User: The target is the DUF1492 domain-containing protein from Clostridioides mangenotii: MAYDLEKECIQFTEEILKGYRELRLHLEKLKRIKESLKCEYITQGISYDSEKVSPTNKISKKVEDEVIKTITKIEELETEIEEESSLIREIDIVINNLSPIHREIIEYKYIKKLSWNEIIDKTCYSERSLRNKKNEAVRCIAIALFGLNVFKEEKNNLFNLIENNCR
The starting binder is a nanobody: QVQLQESGGGLEQPGGSLRLSCATSGVFRRLLLFGWYRQAPGKQRELVATFFALGYTNYADFVEGRFTISRDNAKNTVYLQMNGLRPEDTAVYYCHALATTEGGGDGEEYWGQGTQVTVSS

Predicted starting complex, target first:
């Protein structure tokens, strides 16, 4: 397979869309785990305050290490949640700005995972028309995820418009 | 002013292993995509493996589960673990990144200079 960054970015975009529902479910799971760890942290904080009045440094250091471990887990989880939330947010912005037919095709093909025959029956468009519209929508999403520099045709068209207006 | 530098190439026997590393000088604001490509003499540069966020990866068919791409965020280093090496894996291997740096904007491509991997026949 020859080097083709545009094709790779399109492929990753399709993979993300195919797994979009699972990604949202995983994000909600991470948020629940974070809330559970916050409750554990509060409980450890109460225990830590009690251990702090203890006369032995070993007990105090052991409880302190457990609190630090829990804080570290929470911070790691917050980073993961932000990464997944950011990706979902960018995809949602693009999908919400697609035309109704492009958004409907993305939903049918990747979210509901319908076959092309099922989509043809629901929309009364030809398979060729649906595939073209799907490709257009996926490209819009991929541009938002990876940037315009990857998509040279679209970048060149924008450059030509700007240059013509300056004349 | 970010630069990529590959290391870990060399001569190996069939069935052997190598671990390629790609160090970055400077700091990416966002790493959008990174990957490994290879080019044998007289052939086009071809995908070996790419990594996208959240563990999304793509491997060329010829990899057949033998190679693993990974990233160490703490060291700002990316890796290609190559196992079960074959003579046809002989090529120059290039590290590639699509990333943004300070100042914002769309992602730009960065390439290393390459590291030679040779597997004896």
């Amino acid at each position: 397979m020859a080097y083709d960054l545009e094709k790779e970015c399109i492929q990753f975009t399709e993979e993300i869309l195919k797994g979009y529902r699972e990604l949202r479910l995983h994000l909600e799971k991470l948020k629940r785990i974070k809330e559970s760890l916050k409750c554990e942290y509060i409980t450890q904080g109460i225990s830590y305050d009690s251990e702090k009045v203890s006369p032995t440094n070993k007990i105090s250091k052991k409880v302190e290490d457990e609190v630090i471990k829990t804080i570290t887990k929470i911070e790691e989880l917050e980073t993961e949640i932000e990464e997944e939330s950011s990706l979902i947010r960018e995809i949602d912005i693009v999908i919400n700005n697609l035309s109704p037919i492009h958004r409907e095709i993305i939903e049918y093909k990747y979210i509901k995972k319908l076959s092309w025959n099922e989509i043809i029956d629901k929309t009364c468009y030809s398979e060729r028309s649906l595939r073209n519209k799907k490709n257009e929508a996926v490209r819009c999403i991929a541009i938002a995820l990876f940037g315009l520099n990857v998509f040279k045709e679209e970048k060149n068209n924008l450059f030509n418009l700007i240059e013509n207006n300056c004349r | 002013q970010v630069q990529l530098q590959e290391s870990g190439g060399g001569l190996e026997q069939p069935g052997g292993s190598l671990r390629l590393s790609c160090a970055t000088s400077g700091v990416f604001r966002r790493l959008l995509l990174f990957g490994w490509y290879r080019q044998a003499p007289g052939k086009q540069r071809e995908l070996v493996a790419t990594f996208f966020a959240l563990g999304y990866t793509n491997y060329a068919d010829f990899v057949e589960g033998r190679f693993t791409i990974s990233r160490d965020n703490a060291k700002n280093t990316v890796y290609l673990q190559m196992n079960g090496l074959r003579p046809e894996d002989t090529a120059v291997y290039y590290c590639h990144a699509l990333a943004t740096t300070e100042g914002g904007g769309d992602g730009e491509e960065y390439w290393g200079q390459g590291t030679q991997v040779t597997v004896s026949s």
Where do they meet?

Model: At a mostly helical site, where the binder's CDR2 lies against target F12, I16 and L23, CDR1 reaches target E90 and F146, and CDR3 and the framework meet the region near both chain ends. Numbering is sequential along each chain, not an antibody scheme. Every structure and outcome here is a model's prediction, not a laboratory measurement.

User: Taking the best design so far as the template, tell me if L54G+E109D compromises binding.

Model: Yes, predicted binding is severely compromised. In the template, L54 in CDR2 rests on target L23 and E84, while E109 in CDR3 hydrogen-bonds to target Y3 and touches L5. Glycine removes a hydrophobic side chain and aspartate shortens the reach. The mutant has no reliable pose, and either replacement could be responsible.

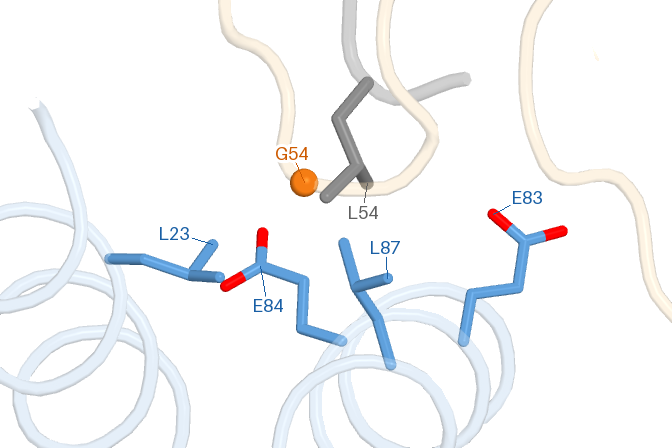
L54G beside target L23, E83, E84 and L87, with the old side chain gray, the new one orange and target residues blue. The close-ups each come from a single predicted structure, whose polar contacts are dashed; the text follows the consensus of the predictions, so the two can differ.

User: How does R30L+F52I alter the way the binder recognises the target?

Model: Predicted recognition worsens sharply. R30 in CDR1 forms a salt bridge with target E90, and F52 in CDR2 nestles against target F12, I16 and F146. Leucine has no charge and isoleucine no aromatic face. Either loss might explain why the model cannot place this mutant confidently.

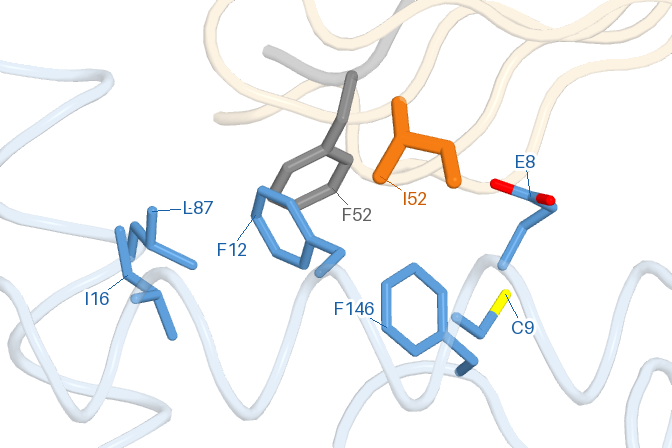
F52I among target F12, I16 and F146.

User: Does the E108Q mutant lose or gain affinity relative to the template?

Model: Neither, as modelled. This CDR3 position only grazes target N149 as glutamate or glutamine, so its charge seems to matter little. Binder F52 adds a contact with target E8, but the template stays.

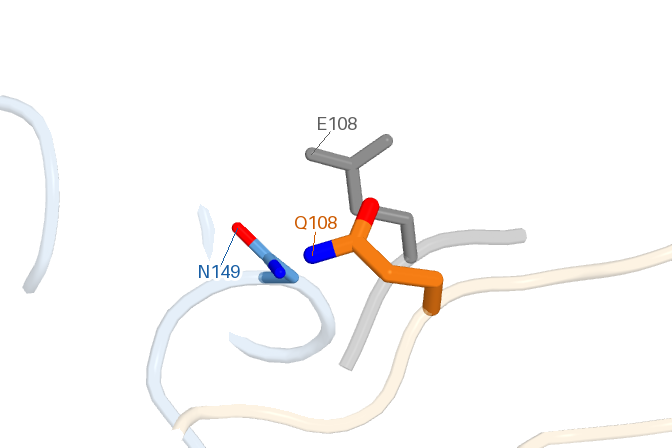
E108Q next to target N149.

User: Predict the direction in which L54R+E109W shifts affinity.

Model: Downward; affinity likely drops steeply. Arginine puts a charge where leucine meets target L23, albeit near acidic E84, and bulky tryptophan replaces the glutamate bonded to target Y3. No dependable pose emerges, and again the two positions cannot be judged separately.

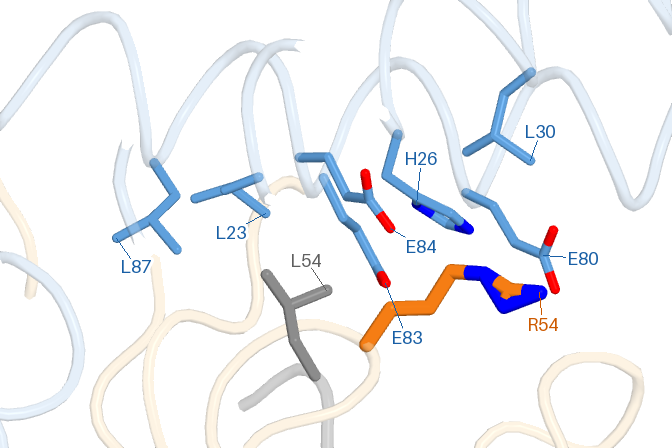
L54R near target L23, E83, E84 and L87.

User: In the model, does E109H tighten or loosen the complex?

Model: It tightens the modelled complex and becomes the template. Where glutamate engages target Y3 and L5, histidine lies against target N149 and hydrogen-bonds to its backbone, which plausibly suits a polar ring. The pose also shifts, which may contribute. Framework L47 trades target E8 for Y3, D4 and L5, while binder Y37 leaves target Y3 and binder H96 leaves target L5.

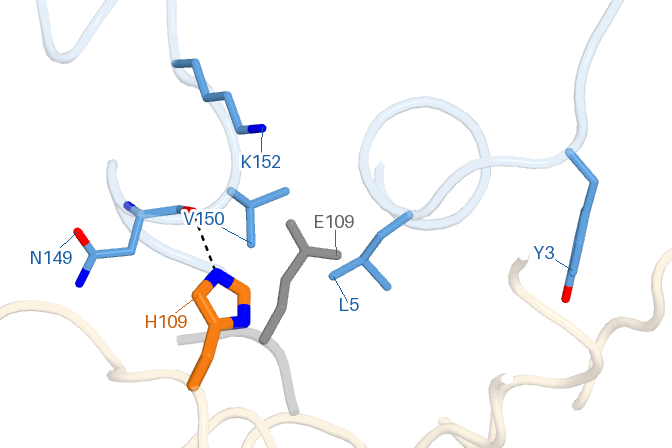
E109H with target Y3, L5 and N149.

User: Tell me if Y59M+D106M compromises binding.

Model: Yes, predicted binding suffers badly. Y59 in CDR2 has a backbone hydrogen bond to target Y3, which methionine merely brushes. In CDR3, M106 touches target G147 and L148 but cannot keep aspartate's bond to the L148 backbone. Binder E108 also loses the bond it has to target N149 in this template. These polar losses together may explain the drop.

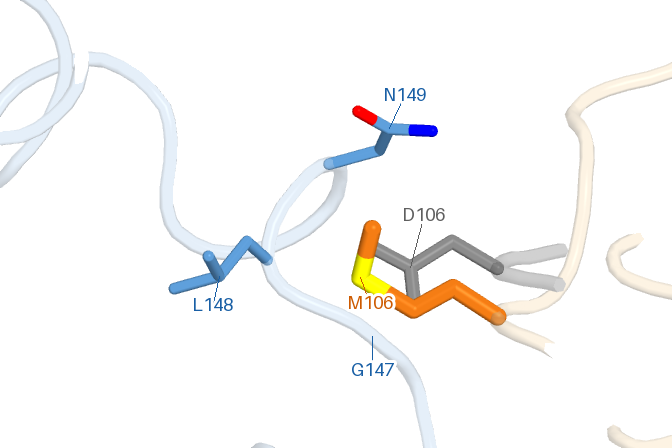
D106M beside target G147, L148 and N149.

User: How does A53P+H109Q alter recognition?

Model: Predicted recognition is about the same, so neither is kept. In CDR2, alanine touches target E83, whereas proline meets target F12. Q109 gives up histidine's bond and hardly reaches target N149, and binder L47 leaves target D4. A gain may offset a loss, or both may be minor.

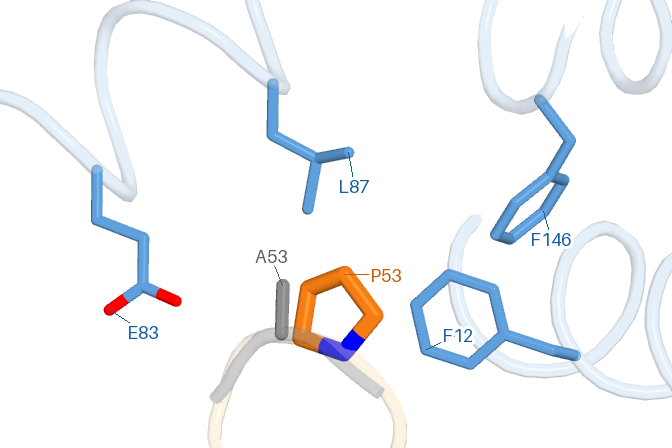
A53P near target F12, E83 and L87.

User: Does the R30Y+T50K mutant lose or gain affinity?

Model: It loses a great deal of predicted affinity and has no trustworthy pose. Tyrosine cannot reproduce R30's salt bridge to target E90, and its hydrogen bond to target S86 is also at stake. T50 in CDR2 only skims target Y3, L5 and E8, but a long, charged lysine may not fit there.

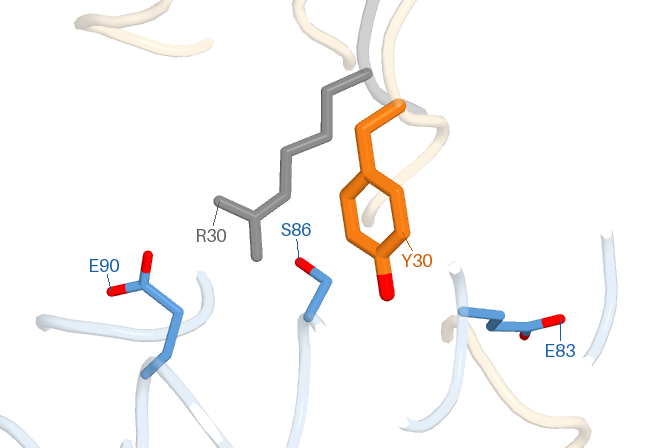
R30Y, laid onto the template's pose, near target E83, S86 and E90.

User: Predict which way Y56Q+E108H shifts affinity.

Model: Downward; affinity likely falls a long way. Y56 in CDR2 spreads its ring over target F12, E15 and I16, and E108 hydrogen-bonds to target N149. Glutamine offers less hydrophobic surface and histidine changes the bonding geometry. With no convincing pose, the cause remains open.

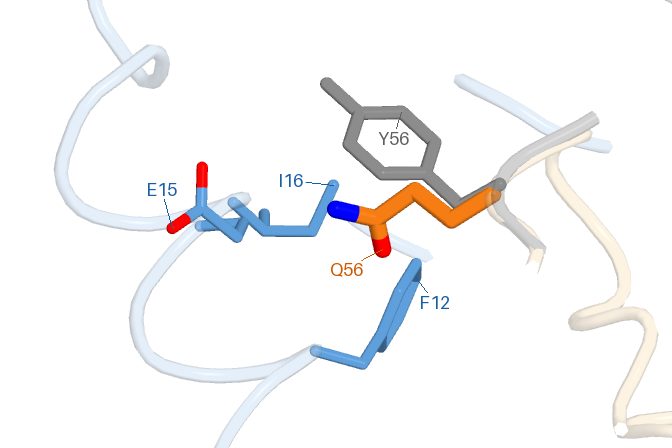
Y56Q, laid onto the template's pose, beside target F12, E15 and I16.

User: Does E108Q tighten or loosen the complex on this template?

Model: Neither; the modelled complex is about as tight, and the template stays. Glutamine preserves glutamate's hydrogen bond to target N149, suggesting that this bond needs no charge.

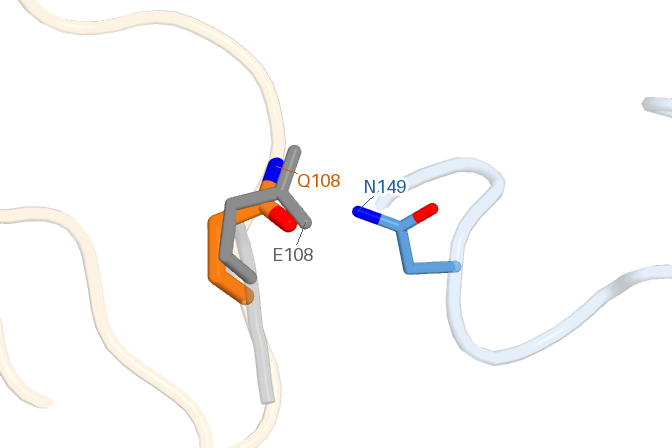
E108Q alongside target N149.

User: Tell me if L32K+N58V compromises binding.

Model: It doesn't; it strengthens predicted binding, and both enter the template. In CDR1, K32 keeps leucine's contact with target F146 and adds a hydrogen bond to the target L145 backbone, as suits a long hydrocarbon stem with a polar tip. In CDR2, V58 still touches target Y3 and E8 but drops asparagine's bonds to them. Binder L47, Y56 and Y59 also lose their links to target L5, I16 and Y3, respectively, so the contacts explain the gain only partly.

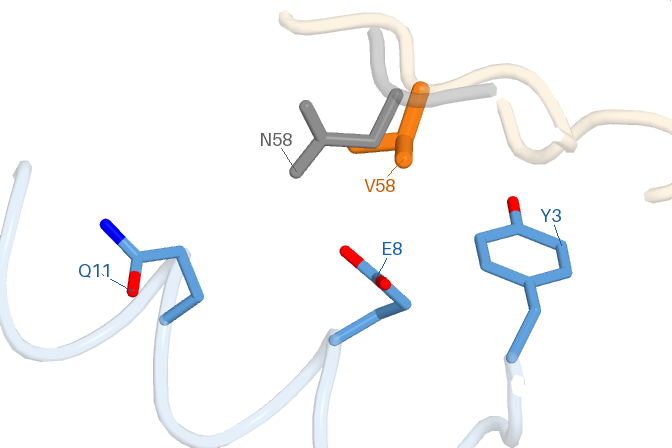
N58V with target Y3, E8 and Q11.

User: How does A53P+G55N alter recognition?

Model: Predicted recognition improves, and this mutant becomes the template. Proline extends alanine's contact with target E83 to F12 and L87, perhaps filling a small hydrophobic hollow. Position 55, also in CDR2, has no consistent target contact before or after, though it could influence loop shape. Binder Y56 gains a hydrogen bond to target Q11, while binder R30 comes close to the like-charged target R89. Neither replacement can take the credit alone.

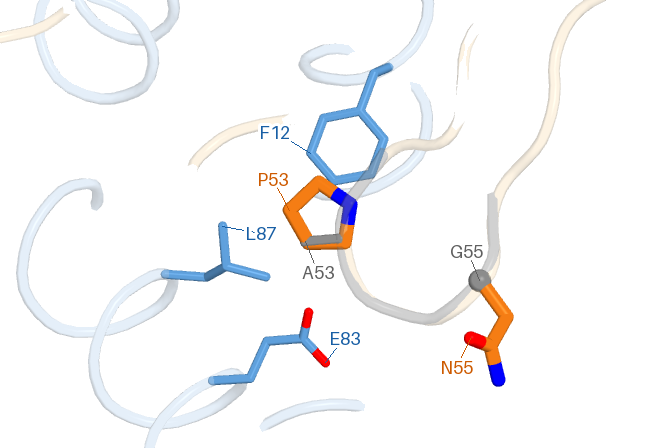
A53P+G55N with target F12, E83 and L87.

User: Does the V58S+H109Q mutant lose or gain affinity?

Model: Neither, by prediction, so the template stands. Valine simply touches target E8, while serine hydrogen-bonds to it and to target Y3. Q109 loses histidine's bond, only skimming target N149 and V150. Target E90 exchanges binder R30 for K32 and T101, and binder R71 pairs with target E83. The new polar contacts bring no net benefit.

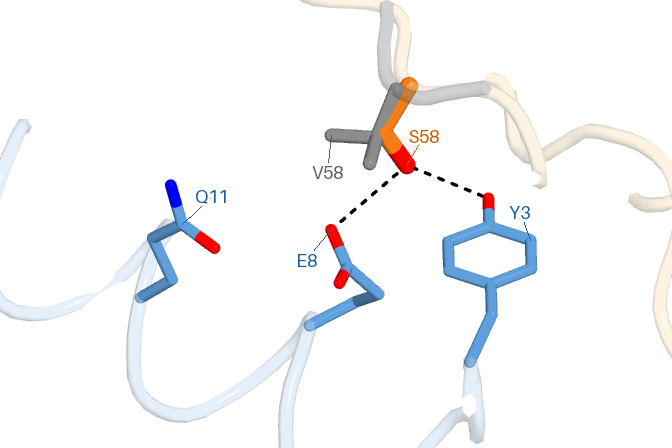
V58S near target Y3, E8 and Q11.

User: Predict the direction in which P53Y shifts affinity.

Model: Downward; affinity likely drops heavily. Tyrosine keeps proline's contacts with target F12, E83 and L87 and adds F146. However, binder T50 and Y56 lose their hydrogen bonds to target E8 and Q11, and binder L54 loses contact with target E83. The larger ring probably pushes the neighbouring CDR2 residues out of place.

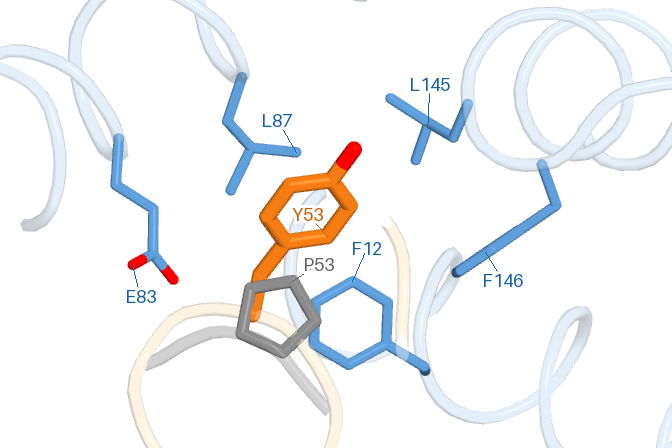
P53Y among target F12, E83, L87 and F146.

User: In the model, does P53N+L98I tighten or loosen the complex?

Model: It loosens the modelled complex greatly. N53 hydrogen-bonds to target E83 and retains L87 but gives up F12. In CDR3, leucine sits firmly on target F146 and V150, which the differently branched isoleucine scarcely reaches. Binder L33, L54 and E108 also lose their links to target L5, E83 and N149. Poorer hydrophobic fit at either replaced position may be the cause.

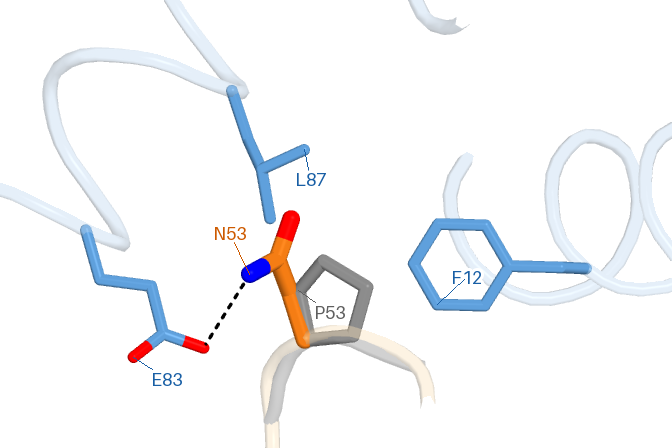
P53N beside target F12, E83 and L87.

User: Tell me if K32L+V58S compromises binding.

Model: No, predicted binding is intact, though no better, so the template stays. L32 keeps target F146 but lacks lysine's bond to the target L145 backbone. S58 turns valine's contact with target E8 into a hydrogen bond. Elsewhere, binder D106 regains target G147 and L148, while binder R30 loses its salt bridge to target E90 and binder L47 and T50 leave target E8. These exchanges appear to balance.

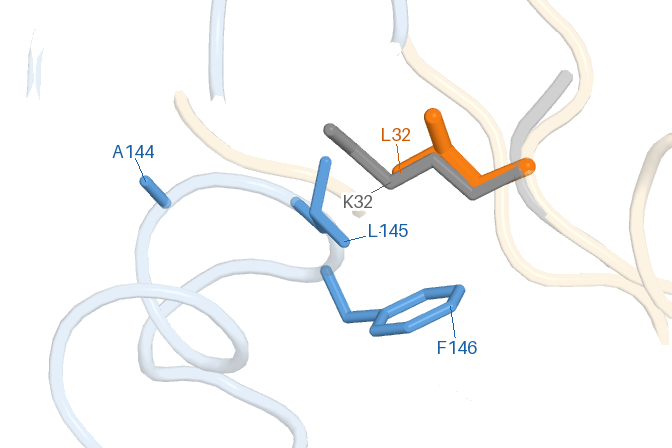
K32L next to target A144, L145 and F146.

User: Which design is best overall?

Model: The one carrying L32K+A53P+G55N+N58V+E109H, which has a confidently modelled interface and is predicted to bind far better than the start: QVQLQESGGGLEQPGGSLRLSCATSGVFRRLKLFGWYRQAPGKQRELVATFFPLNYTVYADFVEGRFTISRDNAKNTVYLQMNGLRPEDTAVYYCHALATTEGGGDGEHYWGQGTQVTVSS

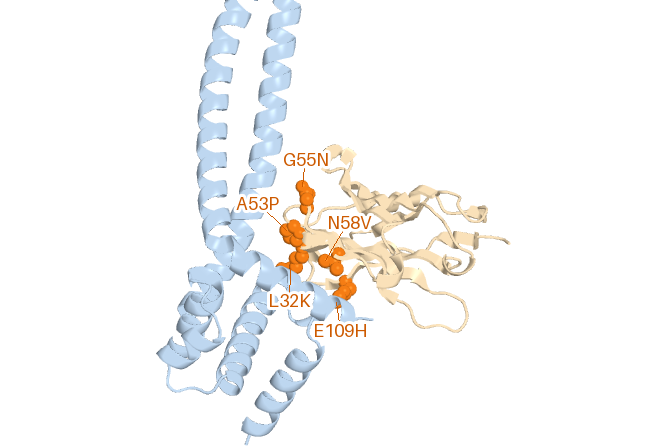
The whole final complex, with the target pale blue, the binder pale orange and side chains that differ from the start as orange spheres.

User: What does this target want from a binder?

Model: The predictions favor hydrophobic cover for target F12, L23, L87 and F146. CDR2 supplies much of it with aromatic F52 and Y56, a compact proline at 53 and leucine at 54, while binder K32, L33 and L98 gather around target F146. At the edges they favor polar partners: binder R30 for target S86 and E90, T50 for target E8, and E108 and H109 for target N149.

Some binder positions look flexible. Glutamine serves at 108 on its own, and leucine at 32, serine at 58 and glutamine at 109 are tolerated in pairs.

The clearest thing to avoid is a bulky ring at binder position 53. Asparagine there, and replacements of binder R30, T50, F52, L54, Y56, Y59, D106 or L98, also accompany large predicted losses, but only in double mutants, so each is a weaker warning. Added contacts seem to help little if they displace those already holding the loop against the target.